# Design review: a nanobody against a HicB family antitoxin

This site on a bacterial type II toxin-antitoxin HicB family antitoxin poses a mixed chemical problem. A binder must accommodate an acidic helix, a loop bearing aromatic and aliphatic side chains, and strands with polar groups, making up for the water it displaces from each.

Target sequence: MLGYKGYIARVEYDDSVGLLHASVVNSGPYPIANCEAEDVHTLREEFRISIDDYLASCAEDGVEPQKPFSGDLNVHIGPELHHRITVSAAAEGMSVNSWVARALQNHVG

Starting nanobody: QVQLQESGGGLVQAGGSLRLSCAASGNIRSFYQMGWYRQAPGKEREFVAAINRRGGTDYADSVKGRFTISRDNAKNTVYLQMNSLKPEDTAVYYCASLPKEYWGQGTQVTVSS

Here is the predicted structure of the unmutated complex.
């Protein structure tokens, strides 16, 4: 995963051409940036440049950039899990939202 | 005002190839990204491929390895080479620019089995 200015890209190795490919996953219905490179260092640089070029083009065109993830998430966890996390959050004096955000952060690093 | 005009659509047998063209009335280099999108009857428009002004490309998973996007800045034209066509590729194909959105009127691609 690559990150820059809130945009996140999934990195994949494209065996057919022997290149690393980065594609933004959090910019709405259309990908706003993509790049390819032979190594991670070059790919990271091309990713930063691609994002900056996108933002510059938005400014030139007078268009608001597509936003990265809002931080809002809607999930269906079922009534049993919903009850259990509500009890756990209350036991720690936390909102359900804060408790879930912390749990997710602990899981993903 | 920029206008985009697609061409190259038609009827082709499964396994065949087509090359779509998108001619722009304005300087294509001024757009950050040019792309191809498609819409089958009764379905939402979906992303197919894009090329940005630095040459980076991206593809929908359903077309990777079969479709290639390219551009010719001197001819002010973007291309979509479509190989190994499947009936599921049948749709109206649109060329579009981003972030300032200009859309072509579309060209029909029909893949018979």
């Amino acid at each position: 995963m690559l990150g820059y200015k809130g945009y996140i890209a999934r990195v994949e190795y494209d065996d057919s051409v022997g290149l690393l490919h980065a594609s933004v996953v959090n910019s709405g219905p259309y990908p706003i940036a993509n790049c390819e490179a032979e190594d991670v260092h070059t790919l990271r640089e091309e990713f930063r440049i691609s994002i900056d070029d996108y933002l510059a083009s938005c400014a030139e065109d007078g268009v608001e950039p597509q936003k990265p993830f809002s931080g809002d998430l809607n999930v269906h966890i079922g009534p049993e899990l919903h009850h259990r996390i509500t009890v756990s959050a209350a036991a720690e004096g936390m909102s359900v939202n804060s408790w879930v955000a912390r749990a997710l952060q602990n899981h993903v690093g | 005002q920029v206008q985009l005009q697609e061409s190259g659509g038609g009827l082709v047998q499964a396994g065949g190839s087509l090359r779509l063209s998108c001619a722009a009335s304005g300087n294509i280099r001024s757009f950050y990204q040019m792309g191809w999108y498609r819409q089958a009857p009764g379905k939402e428009r979906e992303f197919v491929a894009a090329i940005n002004r630095r040459g980076g490309t991206d593809y929908a998973d359903s077309v990777k390895g079969r479709f290639t996007i390219s551009r010719d800045n001197a001819k002010n034209t973007v291309y979509l080479q479509m190989n190994s066509l499947k009936p599921e590729d049948t749709a109206v194909y649109y060329c579009a620019s981003l972030p300032k959105e200009y859309w072509g009127q579309g060209t029909q691609v029909t893949v018979s089995s």

Nothing here is measured: all structures and effects on binding are computed predictions. Each step mutates the template, the best design so far. Residues belong to the nanobody unless labelled as the target's.

## 1. Y32→W, Q33→I, R54→V

In CDR1, Y32 hydrogen-bonds to the backbone of target I32 and lies against target I32, D53, Y54 and S57, while Q33 bonds to the backbone of target P31. In CDR2, R54 forms a salt bridge with target E46 and touches target I49 and D53.

The variant is a poorer predicted binder, with no reliable pose. Losing polar interactions may explain this, but no mutation can be singled out.

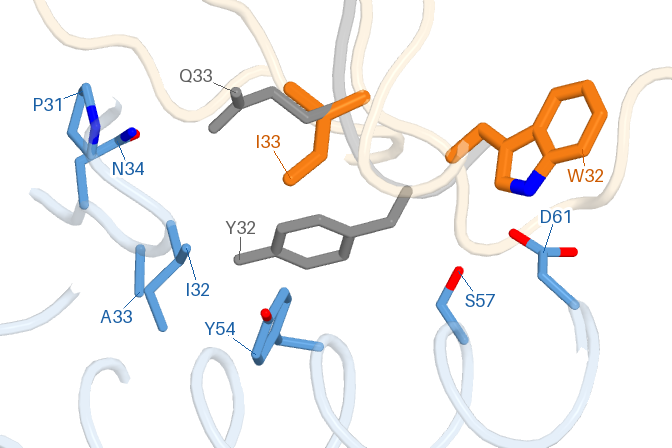
Y32→W and Q33→I overlaid on the template pose near target P31, I32 and Y54, with old side chains gray, new ones orange and target residues blue. Dashes in these pictures mark polar contacts in a single prediction; the text counts only contacts that most of the models share.

## 2. D58→G

D58 in CDR2 hydrogen-bonds to target S23 and rests against target P31 and N34. Removing its side chain is predicted to strengthen binding, and G58 enters the template.

Glycine only grazes target S23 and N34. T57 loses its backbone bond to target N34, while framework D61 gains a salt bridge with target R10. The aspartate may have cost more to fit and desolvate than its hydrogen bond repaid.

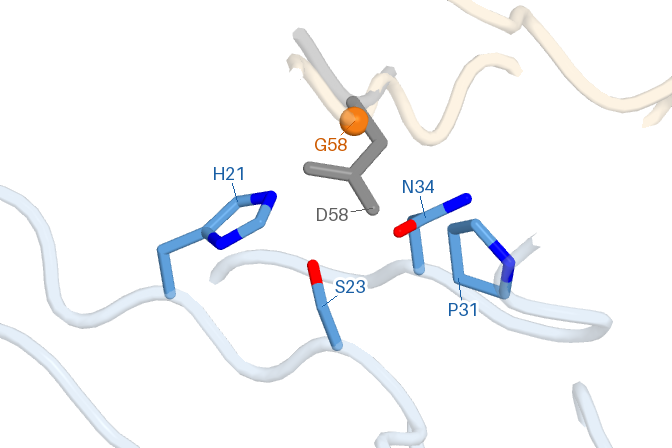
D58→G beside target S23, P31 and N34.

## 3. R53→W, P99→D, K100→A

R53 in CDR2 pairs with target D53. In CDR3, P99 sits against target S57, C58 and V63, and K100 against target D61.

This variant comes out far behind in the prediction and cannot be placed reliably. Removing two positive charges and adding a negative one probably suits the acidic helix badly.

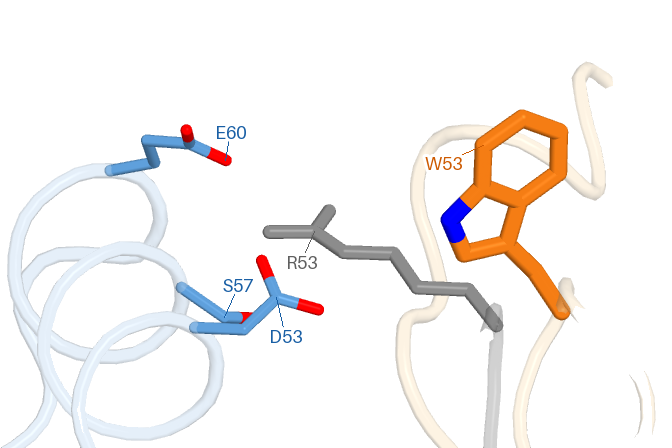
R53→W overlaid on the template pose near target D53, S57 and E60.

## 4. Y32→F, G56→T

Y32 bonds to the backbone of target I32, and G56 in CDR2 skims target N34. The mutations are predicted to weaken binding greatly, leaving the pose uncertain. Phenylalanine lacks the hydrogen-bonding hydroxyl and threonine adds a branched side chain; either could be responsible.

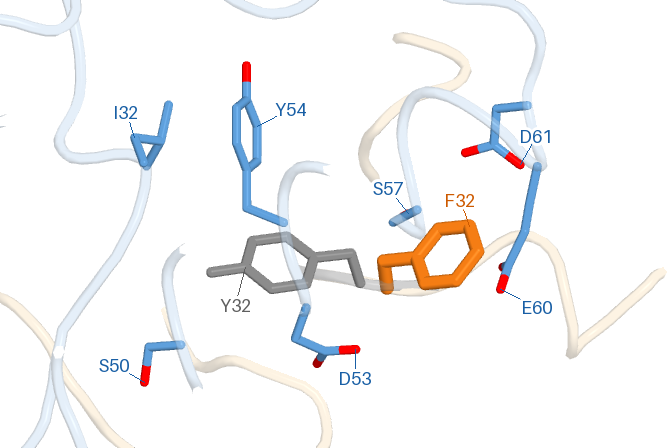
Y32→F overlaid on the template pose near target I32, D53 and Y54.

## 5. Y32→S, A50→I, G58→L

Y32 spans the target's loop and helix, while A50 and G58 in CDR2 both brush target N34. The result is a poorer predicted binder without a dependable pose. Serine gives up the ring's contact surface, and the larger aliphatic groups may crowd the strands.

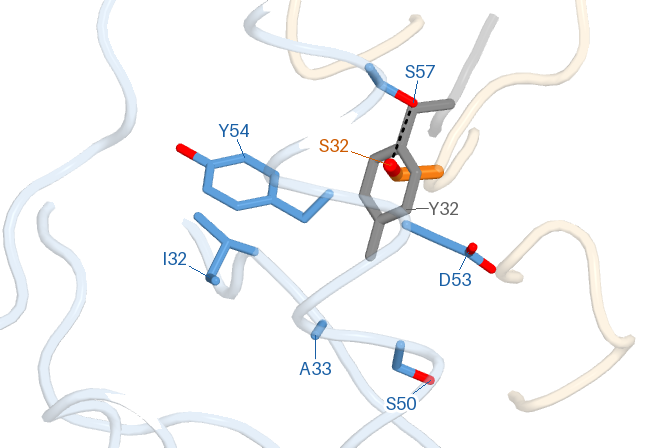
Y32→S near target I32, Y54 and S57.

## 6. L98→N

L98 in CDR3 leans on target Y30. Asparagine comes out ahead in the prediction and joins G58 in the template.

N98 touches the same ring, so the contacts do not explain the gain. An amide may simply suit a partly polar setting better.

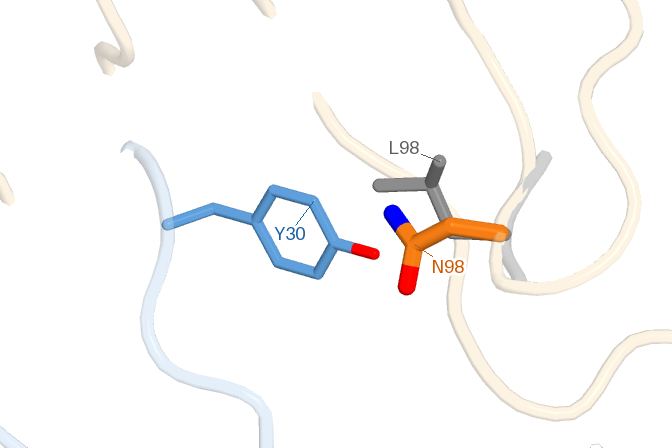
L98→N beside target Y30.

## 7. Y32→R, E101→N

Y32 still holds the backbone of target I32, whereas E101 in CDR3 has no steady partner. Together the mutations are predicted to diminish binding sharply. No reliable pose emerges, perhaps because nothing here makes up for the tyrosine's contacts.

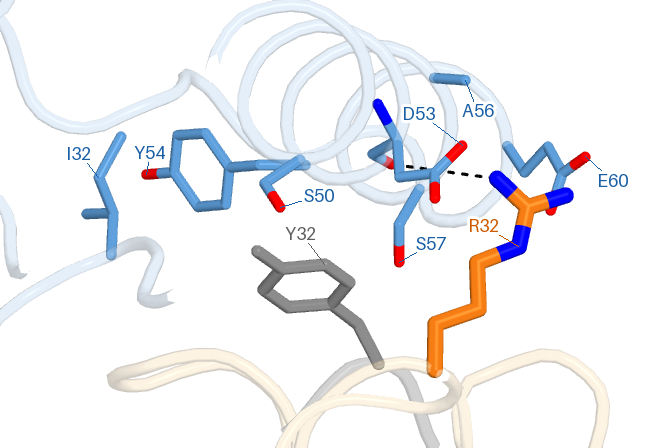
Y32→R near target I32, D53 and E60.

## 8. Y32→H, R54→E

Y32 lies along the target helix, where R54 pairs with target E46 and touches target I49. The variant is a much poorer predicted binder, and its placement is unresolved. Glutamate would face a like charge, a plausible penalty, though the smaller ring at position 32 may contribute.

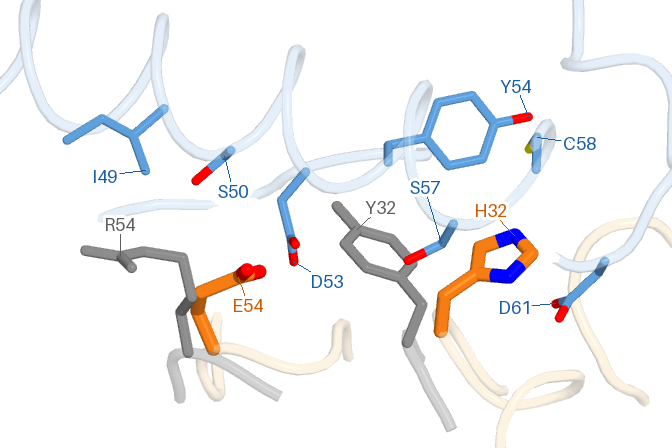
Y32→H and R54→E near target I49, D53 and Y54.

## 9. N98→D

N98 contacts target Y30. This single mutation is predicted to weaken binding severely, with no trustworthy pose. Aspartate has nearly the shape of asparagine, so the likely cause is its negative charge or the loss of a hydrogen-bond donor.

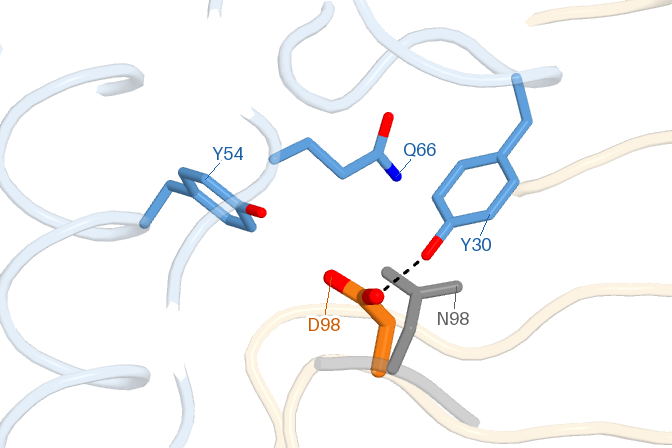
N98→D near target Y30, Y54 and Q66.

## 10. Y32→R, K100→R, E101→N

Y32 bonds to the backbone of target I32, K100 touches target D61, and E101 lacks a lasting contact. The combination is predicted to boost binding, and all three mutations enter the template.

The pose shifts. R32 forms salt bridges with target E60 and D61 and rests on target S57. R100 lies against target Y30 and bonds to target Q66, while N101 bonds to target D61 and touches target V63. Q33 switches its backbone partner from target P31 to target N34, and N98 stops leaning on target Y30.

Only K100→R separates this variant from step 7, so it makes the difference in this setting. It may support a pose in which the other two mutations become useful.

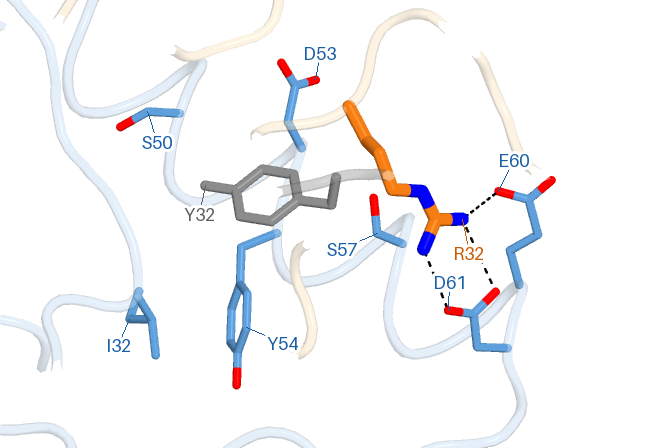
Y32→R with target S57, E60 and D61.

## 11. N98→G, R100→K

N98 now bonds to the backbone of target I32 and touches target Y54, while R100 engages target Y30 and Q66. The prediction puts this pair far behind, without a settled pose. Glycine removes the amide, and lysine keeps the charge but lacks arginine's flat guanidinium group. Either loss could matter.

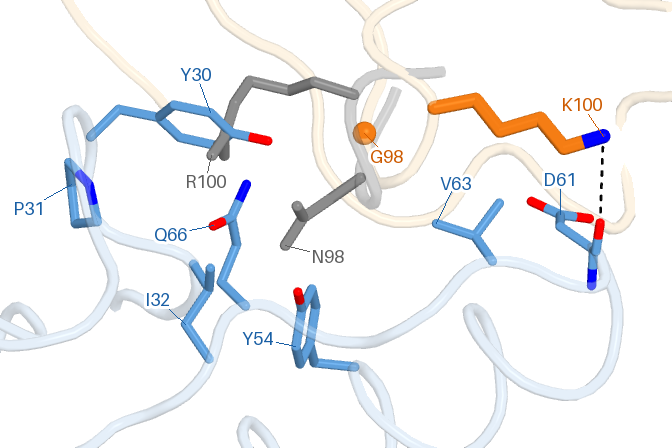
R100→K and N98→G near target Y30, I32, Y54 and Q66.

## 12. R29→L, G55→K

R29 in CDR1 touches target E60, and G55 in CDR2 just reaches target E36. This is a better predicted binder, so both mutations carry forward.

L29 makes no steady contact, and K55 only grazes target E36. Lysine near an acidic patch could help at a distance, but the contacts offer no clear explanation.

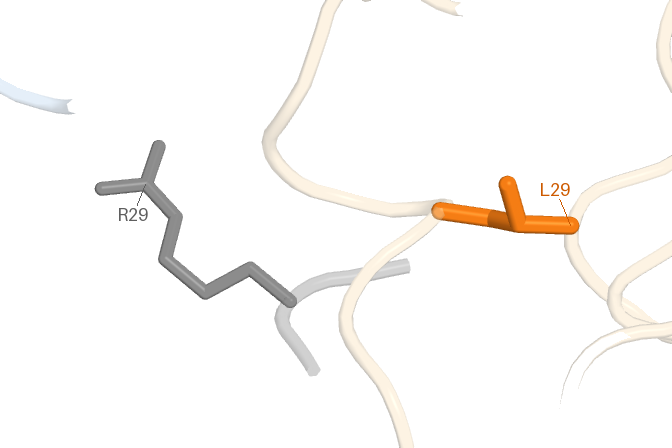
R29→L, with the old binder overlaid on the new pose and no target residue close enough to draw.

## 13. R32→Q, G56→I, N98→L

R32 pairs with target E60 and D61, and G56 skims target N34, C35 and E36. N98 hydrogen-bonds to target Y30 and the backbone of target I32.

Binding is predicted to weaken greatly, and the pose is uncertain. Lost charge pairing, lost hydrogen bonds and added bulk are all plausible causes.

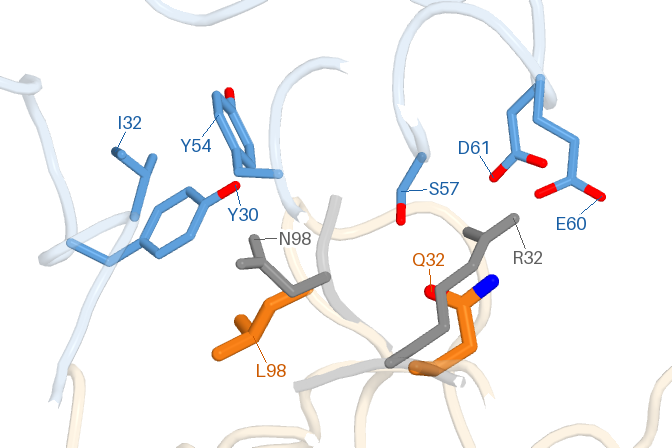
R32→Q and N98→L overlaid on the template pose near target Y30, I32, E60 and D61.

## 14. G56→I

G56 lies lightly against the target strand at N34, C35 and E36. Isoleucine alone comes out far behind in the prediction.

It does pack against target C35 and E36, but T57 loses its backbone bonds to target H21 and E36, and Q33 loses its bond to target N34. The bulk probably holds CDR2 away from the strands, which may also contribute in steps 4 and 13.

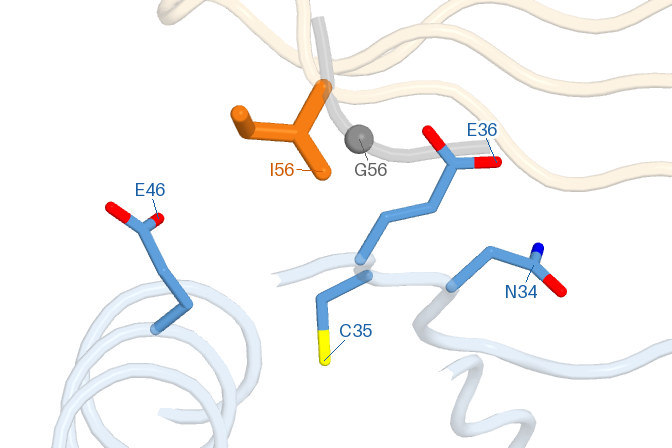
G56→I against target N34, C35 and E36.

## 15. Q33→I

Q33 hydrogen-bonds to the backbone of target N34. Replacing it yields a far poorer predicted binder with no reliable placement. Isoleucine's side chain cannot make that bond, which suggests that the target backbone needs a polar partner here.

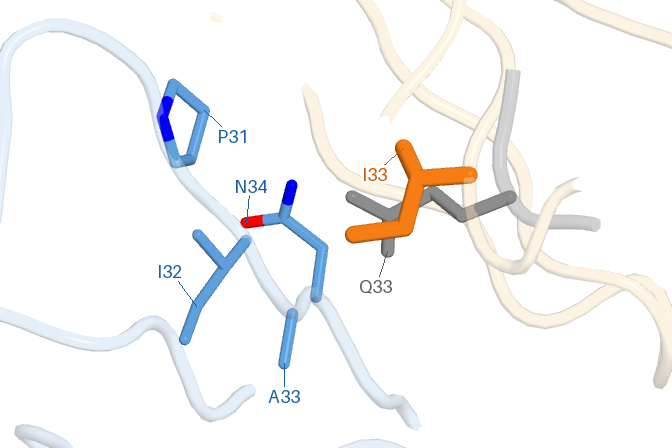
Q33→I near target P31, A33 and N34.

## 16. R54→S, G56→L, G58→Y

R54 pairs with target E46 and touches target I49, while both glycines brush the strands around target N34. These mutations are predicted to diminish binding heavily, and no clear pose results. A lost salt bridge and crowding at the strands may both contribute.

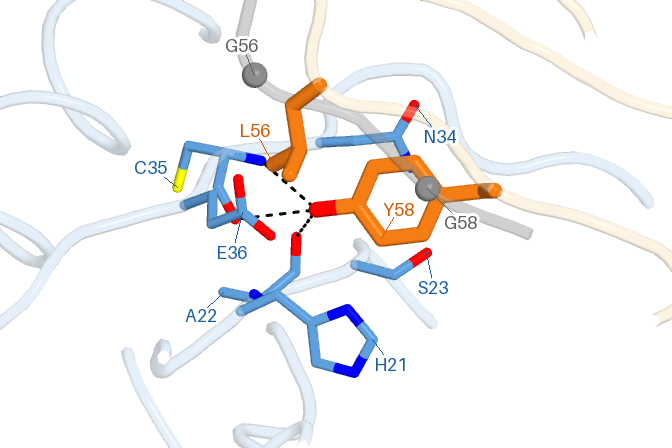
G56→L and G58→Y near target H21, S23, N34 and E36.

## 17. G58→F, P99→G

G58 grazes target S23 and N34, and P99 fits against target S57, C58 and V63. In the prediction, the variant falls far behind.

The pose shifts, with F58 against target H21, N34 and C35 and G99 scarcely reaching target Y30 and P31. T57 loses its backbone bonds, and R54 leaves target I49. The ring may displace CDR2, while glycine may loosen CDR3.

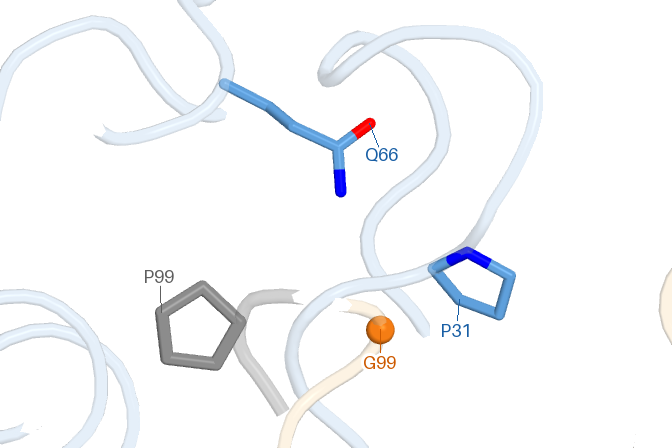
P99→G near target P31 and Q66, with the old binder overlaid on the new pose.

## 18. R32→Y, G58→D, N98→Y

R32 bridges to target E60 and D61, G58 sits near target S23, and N98 bonds to target Y30 and I32. The variant is a much poorer predicted binder, with an unresolved pose. Two mutations restore starting residues, which may not suit the shifted interface, and tyrosine may be too large for position 98.

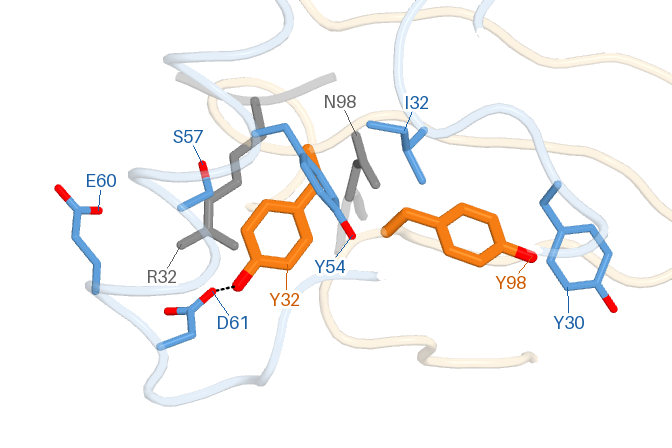
R32→Y and N98→Y near target Y30, I32, E60 and D61.

## 19. R32→K, R53→N, N101→R

R32 pairs with target E60 and D61, R53 pairs with target D53, and N101 bonds to target D61. The set is predicted to weaken binding substantially.

K32 touches target D53 without a salt bridge, and N53 hardly reaches that residue. R101 bonds to the backbone of target D61 and touches target V63, but T57 loses its backbone bonds. The new contacts apparently cannot offset these losses.

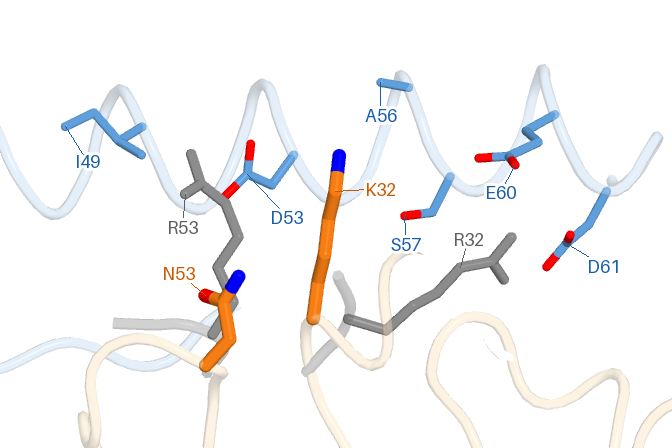
R32→K and R53→N near target D53, E60 and D61.

## What the target asks of a binder

The best design is the template from step 12, a far better predicted binder than the start, with a confidently modelled interface. It carries R29→L, Y32→R, G55→K, D58→G, L98→N, K100→R and E101→N.

Final sequence: QVQLQESGGGLVQAGGSLRLSCAASGNILSFRQMGWYRQAPGKEREFVAAINRRKGTGYADSVKGRFTISRDNAKNTVYLQMNSLKPEDTAVYYCASNPRNYWGQGTQVTVSS

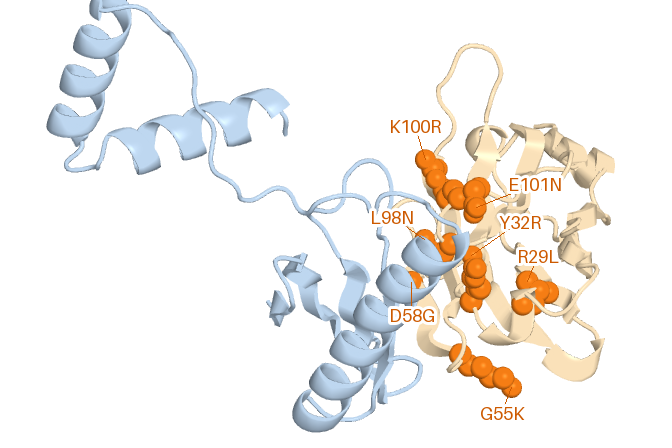
The final complex, with the target pale blue, the binder pale orange and side chains that differ from the start as orange spheres.

Along the acidic helix, the predictions favor arginines: R32 for target E60 and D61, R53 for target D53, and R54 for target E46. The pairing of R32 with N101 comes out ahead only alongside R100. Around the target's loops, they favor flat or nonpolar surfaces, with R100 and framework Y37 on target Y30, framework F47 on target P31, and P99 beside target V63.

Neutral amides are preferred at positions 33 and 98, where they bond to target backbone. Glycine is preferred at 56 and 58, probably because it lets T57 reach the strands. The predictions argue against acid at 98, against stripping positive charge from the helix contacts, and against bulk in CDR2 that gains packing at the expense of backbone hydrogen bonds.